# Designing an antibody Fv against a HigA antidote protein

The target is the HigA-family addiction module antidote protein of Rubritalea profundi.

Target sequence: MSNTQQNKMKTIPRINPAVQLLKDELKHRIISQTKLAAECSVSKGMISDIVHDRKRISVEMALKLEAFLGIRANIWLEAQLNYEIHQARQCLKSA

Starting Fv, numbered sequentially along each chain: VH: QVQLVQSGAEVKKPGASVKVSCKASGYTFTSYFISWVRQAPGQGLEWMGVINSLFSIKYAQKLQGRVTMTTDTSTSTAYMELRSLRSDDTAVYYCARGPDMIMSVWGQGTTVTVSS VL: DIQMTQSPSSLSASVGDRVTITCRASEDVSSFLSWYQQKPGKAPKLLIYAASKLQTGVPSRFSGSGSGTDFTLTISSLQPEDFATYYCQQSYDGSTFGQGTKLEIK

The two are predicted to dock like this:
Amino acid sequence: MSNTQQNKMKTIPRINPAVQLLKDELKHRIISQTKLAAECSVSKGMISDIVHDRKRISVEMALKLEAFLGIRANIWLEAQLNYEIHQARQCLKSA
Amino acid sequence: QVQLVQSGAEVKKPGASVKVSCKASGYTFTSYFISWVRQAPGQGLEWMGVINSLFSIKYAQKLQGRVTMTTDTSTSTAYMELRSLRSDDTAVYYCARGPDMIMSVWGQGTTVTVSS
Amino acid sequence: DIQMTQSPSSLSASVGDRVTITCRASEDVSSFLSWYQQKPGKAPKLLIYAASKLQTGVPSRFSGSGSGTDFTLTISSLQPEDFATYYCQQSYDGSTFGQGTKLEIK
């Protein structure tokens, strides 16, 4: 085992944790969705869709968030991927 | 009004274990990582590891095997347990919150003294 | 592990001086480099993250620059409250702090 150890998933969030992190960081930094859209060179509609969990964060978008907010792209993508896998597994169990 | 409030000072003998708590408030606990950092008297900062309650733990290689980091999301509390204590584990232990390992908010510190 | 080496280990300066502290990584850490200030008996305080981004509430006299392996913290006009120990921190692969730079009043 390297010096990395995965925390076993004991509590699963009700929303995409990457989306929750983005909302919290915008609030803490006092950044509007309009300003985020401008800094990331994307439409306001794109940011709104992400914030309301209607659209996933792409690799390209994760890199834009990294450049503007200083949070590594893999943090956004890993949080989202783990959530998506969990949600998919729950759907398979509840037929 | 993000706050991290740590448990009180501890005095331990060599070979014992210590478990320090870090209670978080003012933010979505599961969205952020908690890092643990220690500082021996008169020395610099030493990163011990990081945990996010949902996804990952990473420990400093030096401490691998002696440290366990956990969380309790129902109480928004992170814990760090260091086992097989030695005198050179005497330090102030800090928890810190950040997106990833950017430590934007720090606890007040917990002094752990290991003496025979 | 990625090693972080700060220079100088200590320095003396007067109020109003421009101060530069450097940090060198043993490996490329991209821009994942933060700077912290610590006063005796207190927890560290984040000043700069992502090499050059100023944390909310930190005075604009603090600035950071660099990428890859070489990074600099600059205080443009030293104030009495700036006498402290400064640490760099890489967060590219795990995390490592530099050994610290103690800034003392001359």
């Amino acid at each position: 085992m390297s010096n990395t150890q995965q925390n076993k998933m004991k509590t699963i969030p009700r929303i995409n944790p990457a989306v929750q992190l983005l909302k919290d960081e915008l609030k803490h930094r006092i950044i509007s969705q309009t300003k985020l859209a401008a800094e990331c060179s994307v439409s306001k509609g794109m940011i709104s869709d992400i914030v309301h969990d209607r659209k996933r964060i792409s690799v390209e978008m994760a890199l834009k968030l990294e450049a503007f907010l200083g949070i590594r792209a893999n943090i956004w993508l890993e949080a989202q991927l783990n959530y998506e896998i969990h949600q998919a597994r729950q759907c398979l169990k509840s037929a | 009004q993000v706050q991290l409030v740590q448990s009180g000072a501890e005095v331990k003998k060599p070979g014992a274990s210590v478990k320090v708590s870090c209670k978080a408030s003012g933010y979505t606990f599961t969205s952020y990582f908690i890092s643990w950092v220690r500082q021996a008297p008169g020395q610099g900062l030493e990163w011990m590891g990081v945990i996010n309650s949902l996804f990952s733990i990473k420990y400093a290689q030096k401490l691998q095997g002696r440290v366990t980091m956990t969380t309790d999301t129902s109480t928004s509390t992170a814990y760090m347990e260091l086992r097989s204590l030695r005198s050179d584990d005497t330090a102030v232990y800090y928890c810190a919150r950040g997106p990833d390992m950017i430590m934007s908010v720090w606890g007040q510190g917990t002094t752990v003294t290991v003496s025979s | 592990d990625i090693q972080m080496t700060q220079s100088p280990s200590s320095l003396s300066a007067s109020v109003g001086d421009r101060v530069t502290i450097t940090c060198r990584a043993s490996e490329d850490v991209s821009s994942f480099l933060s700077w912290y200030q610590q006063k005796p008996g207190k927890a560290p305080k984040l000043l700069i993250y992502a090499a050059s981004k100023l944390q909310t509430g930190v005075p604009s006299r603090f600035s950071g620059s660099g990428s890859g392996t070489d990074f600099t913290l600059t205080i443009s006009s030293l104030q009495p409250e700036d006498f402290a120990t400064y640490y760099c921190q890489q967060s590219y692969d795990g995390s490592t702090f530099g050994q610290g730079t103690k800034l003392e009043i001359k």

All structures and binding outcomes here are computer predictions, not measurements.

## CDR-H1 and the surrounding loops

Problem: What does heavy-chain Y27N, in CDR-H1, do to predicted binding?

Solution: It strengthens it, and this mutant becomes the reference. Neither side chain holds a steady target contact, so the effect seems indirect. The pose shifts: heavy-chain P99 reaches target E25, and heavy-chain D100 gains packing on target I71 and a hydrogen bond to the R72 backbone.

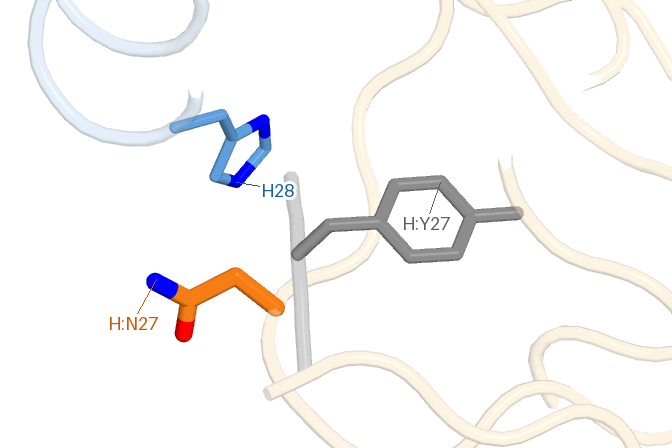
Heavy-chain Y27N near target H28, with the old side chain gray, the new one orange and the target blue. The close-ups each come from a single predicted structure, whose polar contacts are dashed; the text goes by what most predictions agree on, which may be fewer bonds.

Problem: True or false: heavy-chain L54I + light-chain S91T is predicted to bind less well than the reference.

Solution: True. In CDR-H2, I54 still rests on target P17, and its backbone gains a hydrogen bond to target N82. In CDR-L3, however, T91 loses serine's backbone bond to target R72. That loss may be the cost, though neither edit is isolated.

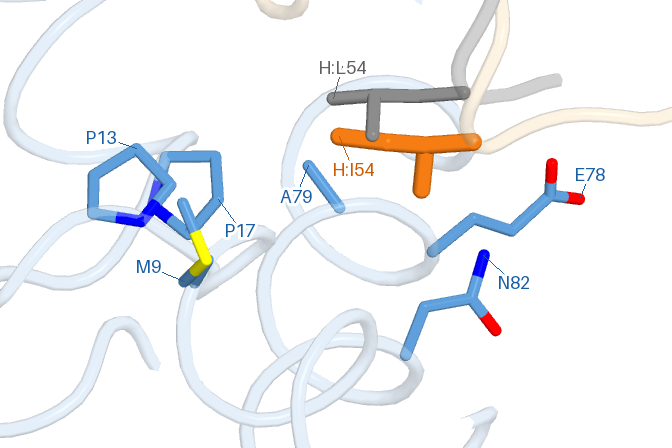
Heavy-chain L54I with target residues including P17 and N82.

Problem: Is heavy-chain F29P + Y32F, in CDR-H1, likely to harm binding?

Solution: Yes, it is predicted to. Y32 lay against target L21, D24, E25 and H28, hydrogen-bonding to the last two. F32 lacks the hydroxyl and keeps no steady contact in the shifted pose. New packing of P29 on target D24 apparently cannot compensate.

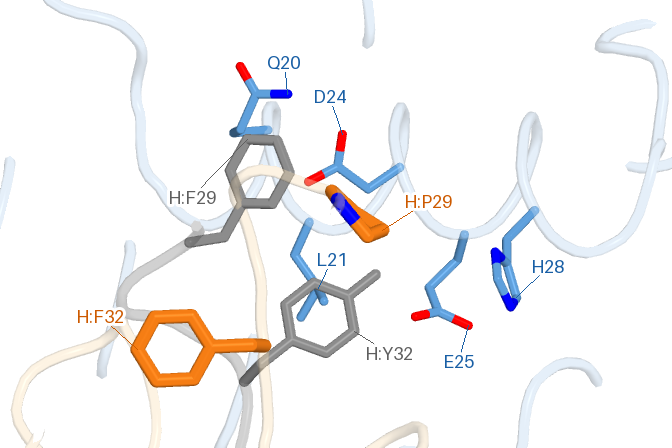
Heavy-chain F29P + Y32F beside target Q20, L21, D24, E25 and H28.

## The rim of the interface

Problem: Is the heavy-chain I102M + light-chain Y49F mutant expected to bind worse?

Solution: No, better, and it becomes the reference. Framework F49 loses tyrosine's hydrogen bond to target R29 but still leans on it, while M102 in CDR-H3 only grazes target G70 and I71. The gain may come from the shifted pose, where light-chain K53 engages target L69 and the A67 backbone, and the heavy-chain L54 backbone bonds to target N82.

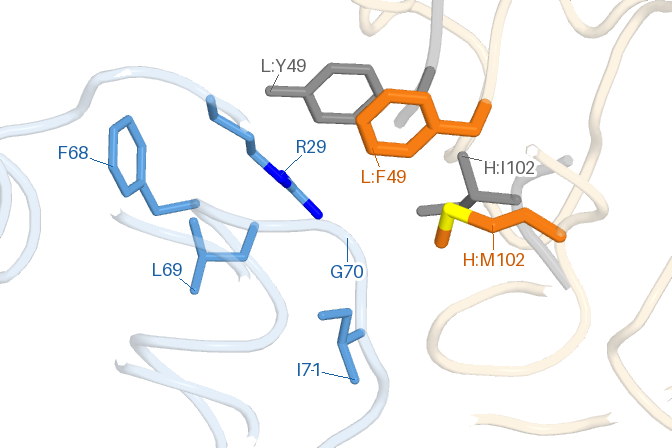
Heavy-chain I102M + light-chain Y49F around target R29 and F68 to I71.

Problem: How does heavy-chain S31G, in CDR-H1, affect predicted binding?

Solution: It leaves it about unchanged, so the reference stays. Glycine gives up serine's contact with target L21, which seems to contribute little.

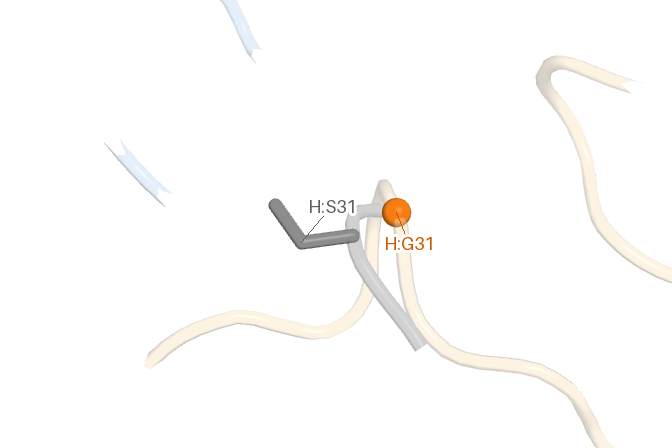
Heavy-chain S31G, with the old binder laid onto the new pose and no target residue near enough to draw.

Problem: True or false: heavy-chain S31G + S56P + light-chain S30E lowers predicted binding.

Solution: False; it improves, and all three edits enter the reference. G31 again loses target L21, and neither P56 in CDR-H2 nor E30 in CDR-L1 makes steady contact, so contacts do not explain the gain. Since S31G alone is neutral, the other edits presumably matter, perhaps through proline stiffening its loop.

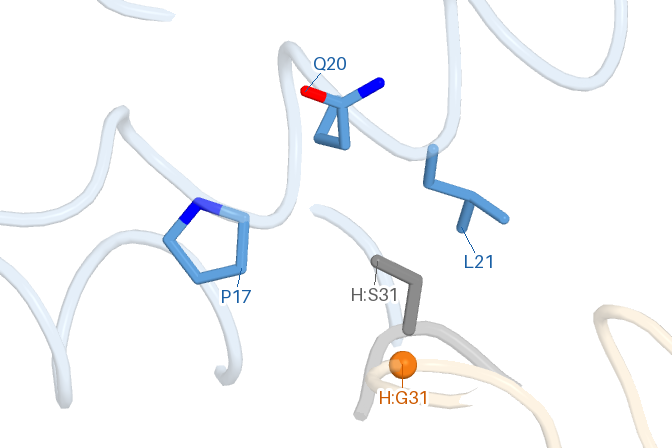
Heavy-chain S31G near target P17, Q20 and L21.

## CDR-H3, CDR-H2 and the light-chain loops

Problem: Is heavy-chain P99G + light-chain S91T likely to be harmful?

Solution: Yes, predicted binding falls sharply. P99 in CDR-H3 sat against target E25 and I71, whereas flexible glycine only brushes R29, G70 and I71. T91 keeps only its backbone bond to target R72. The pose moves, and heavy-chain N27, T28 and Y32 lose their respective hydrogen bonds to target H28, D24 and E25.

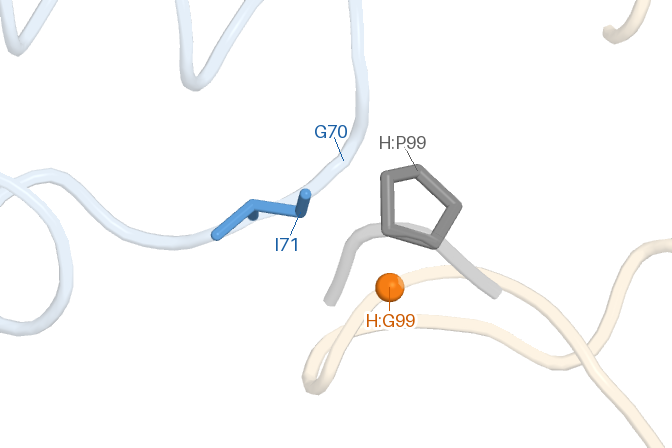
Heavy-chain P99G by target G70 and I71, with the old binder laid onto the new pose.

Problem: Will heavy-chain L54F + F55G, in CDR-H2, bind worse in the model?

Solution: Yes, worse. F55 covered target I75, E78 and A79, and glycine has no side chain to replace it. F54 leaves target P17 for M1, M9 and N82. Uncovering the largely nonpolar helix patch is a plausible cause.

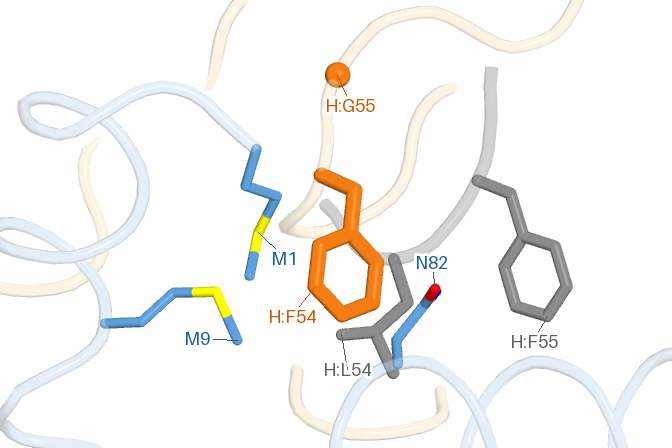
Heavy-chain L54F + F55G with target M1, M9 and N82, the old binder laid onto the new pose.

Problem: What consequence does light-chain F32L, in CDR-L1, have for predicted binding?

Solution: Essentially none, and the reference stays. Leucine packs on target R72 as phenylalanine did, although light-chain S91 loses its hydrogen bonds to that arginine. An aromatic ring appears optional here.

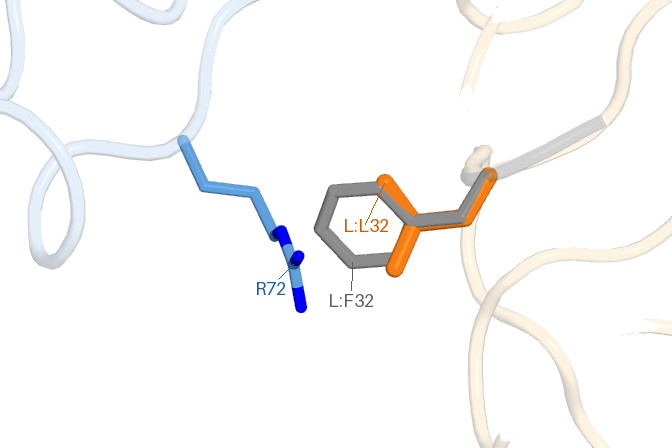
Light-chain F32L beside target R72, with the old binder laid onto the new pose.

Problem: True or false: heavy-chain F55I + P99S + light-chain A50M is predicted to trail the reference.

Solution: True. I55 keeps target I75 but not E78 or A79. S99 trades target E25 for a hydrogen bond to the G70 backbone, and M50 in CDR-L2 reaches target E66 and A67. These additions apparently do not offset a shifted pose that breaks the hydrogen bonds of heavy-chain N27 and T28.

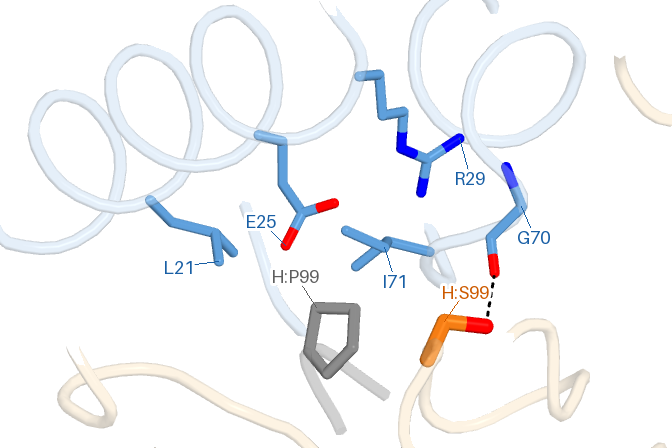
Heavy-chain P99S among target L21, E25, R29, G70 and I71.

Problem: Is heavy-chain P99G + light-chain F32L likely to hurt binding?

Solution: Yes, severely, according to the prediction. No reliable pose emerges, so the new contacts cannot be read. Because F32L alone is tolerated, suspicion falls on P99G, which removes the rigid ring that sat against target E25 and I71.

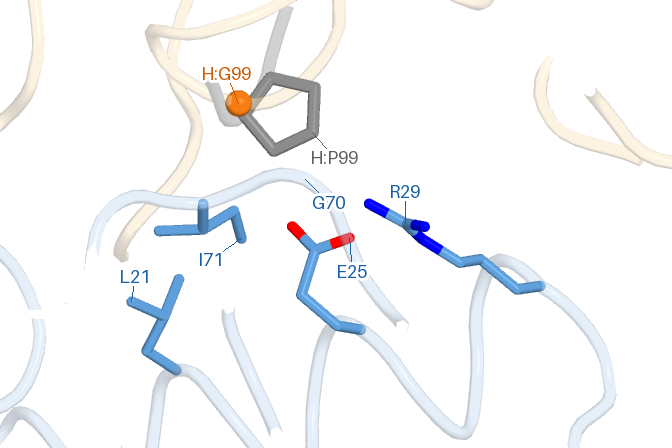
Heavy-chain P99G with target L21, E25, R29, G70 and I71.

## The aromatic side chains and CDR-H3

Problem: Is heavy-chain T28Y + Y32I + light-chain Y92S expected to bind worse?

Solution: Yes, far worse. Y28 rests on target D24 without threonine's hydrogen bond, and I32 merely skims target L21, abandoning tyrosine's bonds to E25 and H28. Light-chain position 92 hardly meets target R72 either way, so the lost polar contacts of CDR-H1 are the likelier explanation.

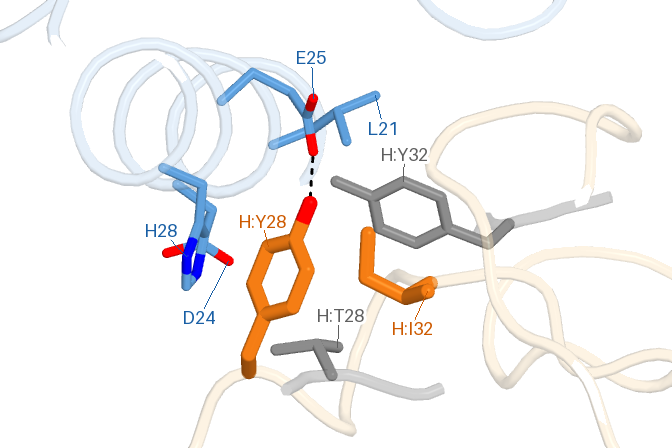
Heavy-chain T28Y + Y32I facing target L21, D24, E25 and H28.

Problem: What does heavy-chain F33W, in CDR-H1, do to predicted binding?

Solution: Little, so the reference stays. Both rings lie against target I75, suggesting that this nonpolar contact accepts a larger aromatic without rewarding it.

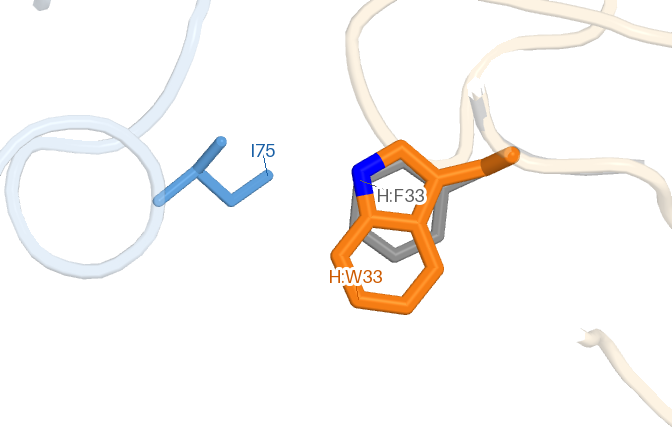
Heavy-chain F33W against target I75.

Problem: True or false: heavy-chain P99K + M102S, in CDR-H3, weakens predicted binding.

Solution: True, and greatly. K99 forms a salt bridge with target E25 but leaves I71, while S102 loses methionine's faint touch on target G70. The pose shifts and heavy-chain N27 and T28 lose their hydrogen bonds. A matching charge seems a poor trade for the original fit.

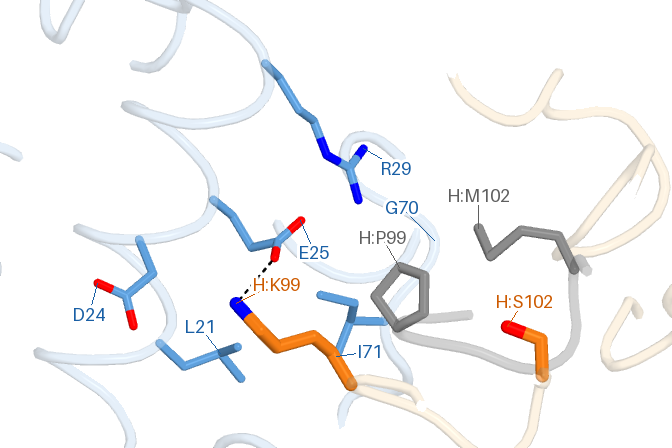
Heavy-chain P99K + M102S near target L21, E25, G70 and I71.

Problem: Is heavy-chain R97Y + light-chain F32N + S91F likely to be detrimental?

Solution: Yes, weaker binding is predicted. Y97 in CDR-H3 loses arginine's slight contact with target H28. N32 and F91 both pack on target R72, but F91 cannot make serine's side-chain hydrogen bond. Heavy-chain N27 and T28 also lose their bonds, and no single edit can be blamed.

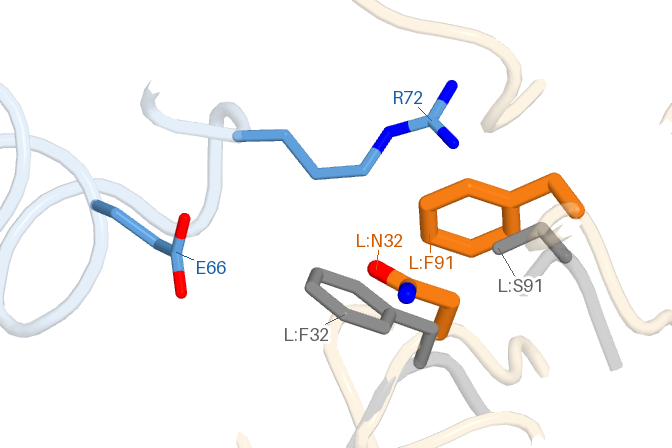
Light-chain F32N + S91F beside target E66 and R72.

Problem: Will heavy-chain F33L + light-chain F32G bind worse in the model?

Solution: Yes, much worse. L33 scarcely reaches target I75, G32 lets go of target R72, and heavy-chain F55 also slips off I75. Substitutions that preserved the packing at either edited position were tolerated, so losing it probably explains the drop.

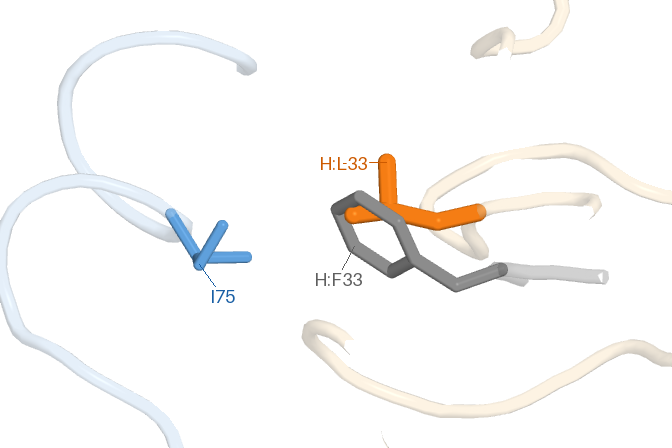
Heavy-chain F33L near target I75.

Problem: How does heavy-chain L54Y + P99T + light-chain F49I change predicted binding?

Solution: It becomes far weaker. Y54 extends to target Q20, L21 and D24 but loses the backbone bond to N82. T99 leaves target E25 and bonds to the G70 backbone, while I49 loses the reference's contact with target G70. As with the other posed mutants lacking P99, the binder shifts and sheds CDR-H1 hydrogen bonds, a likely cause.

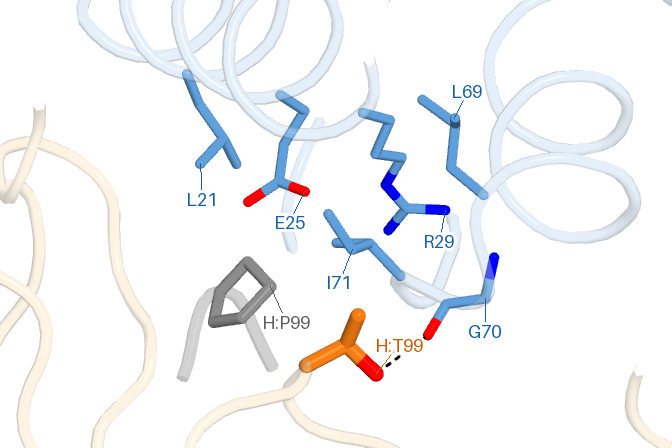
Heavy-chain P99T among target E25, G70, I71 and nearby residues.

## What the target wants from a binder

The best design carries heavy-chain Y27N + S31G + S56P + I102M and light-chain S30E + Y49F. It is predicted to bind far better than the starting Fv, with a confidently modelled interface.

Its sequence: VH: QVQLVQSGAEVKKPGASVKVSCKASGNTFTGYFISWVRQAPGQGLEWMGVINSLFPIKYAQKLQGRVTMTTDTSTSTAYMELRSLRSDDTAVYYCARGPDMMMSVWGQGTTVTVSS VL: DIQMTQSPSSLSASVGDRVTITCRASEDVESFLSWYQQKPGKAPKLLIFAASKLQTGVPSRFSGSGSGTDFTLTISSLQPEDFATYYCQQSYDGSTFGQGTKLEIK

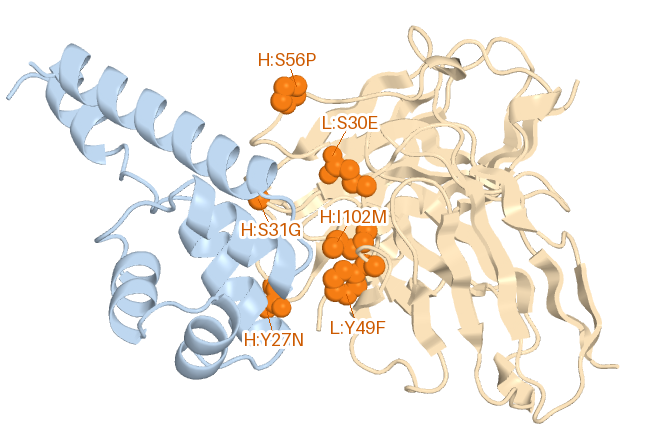
The whole complex, with the target pale blue, the binder pale orange and side chains that differ from the start as orange spheres.

Along the target helix bearing L21, D24, E25 and H28, the predictions favor small hydrogen-bonding residues at heavy-chain 27 and 28, and a tyrosine at 32 that both packs and bonds. They favor proline at heavy-chain 99, against target E25 and I71: every mutant replacing it fares worse, though each also carries other edits.

Around target R72, they favor keeping the salt bridge from heavy-chain D100, serine at light-chain 91, and a sizeable nonpolar residue, phenylalanine or leucine, at light-chain 32. Over target I75, E78 and A79, they favor aromatics at heavy-chain 33 and 55, with heavy-chain L54 on nearby target P17. Light-chain F49 and K53 cover the edge around target G70.

The predictions argue against glycine where a side chain carries packing, and against new contacts that come at the cost of the CDR-H1 hydrogen bonds. The gains come from edits at the margins, which leave these central side chains in place.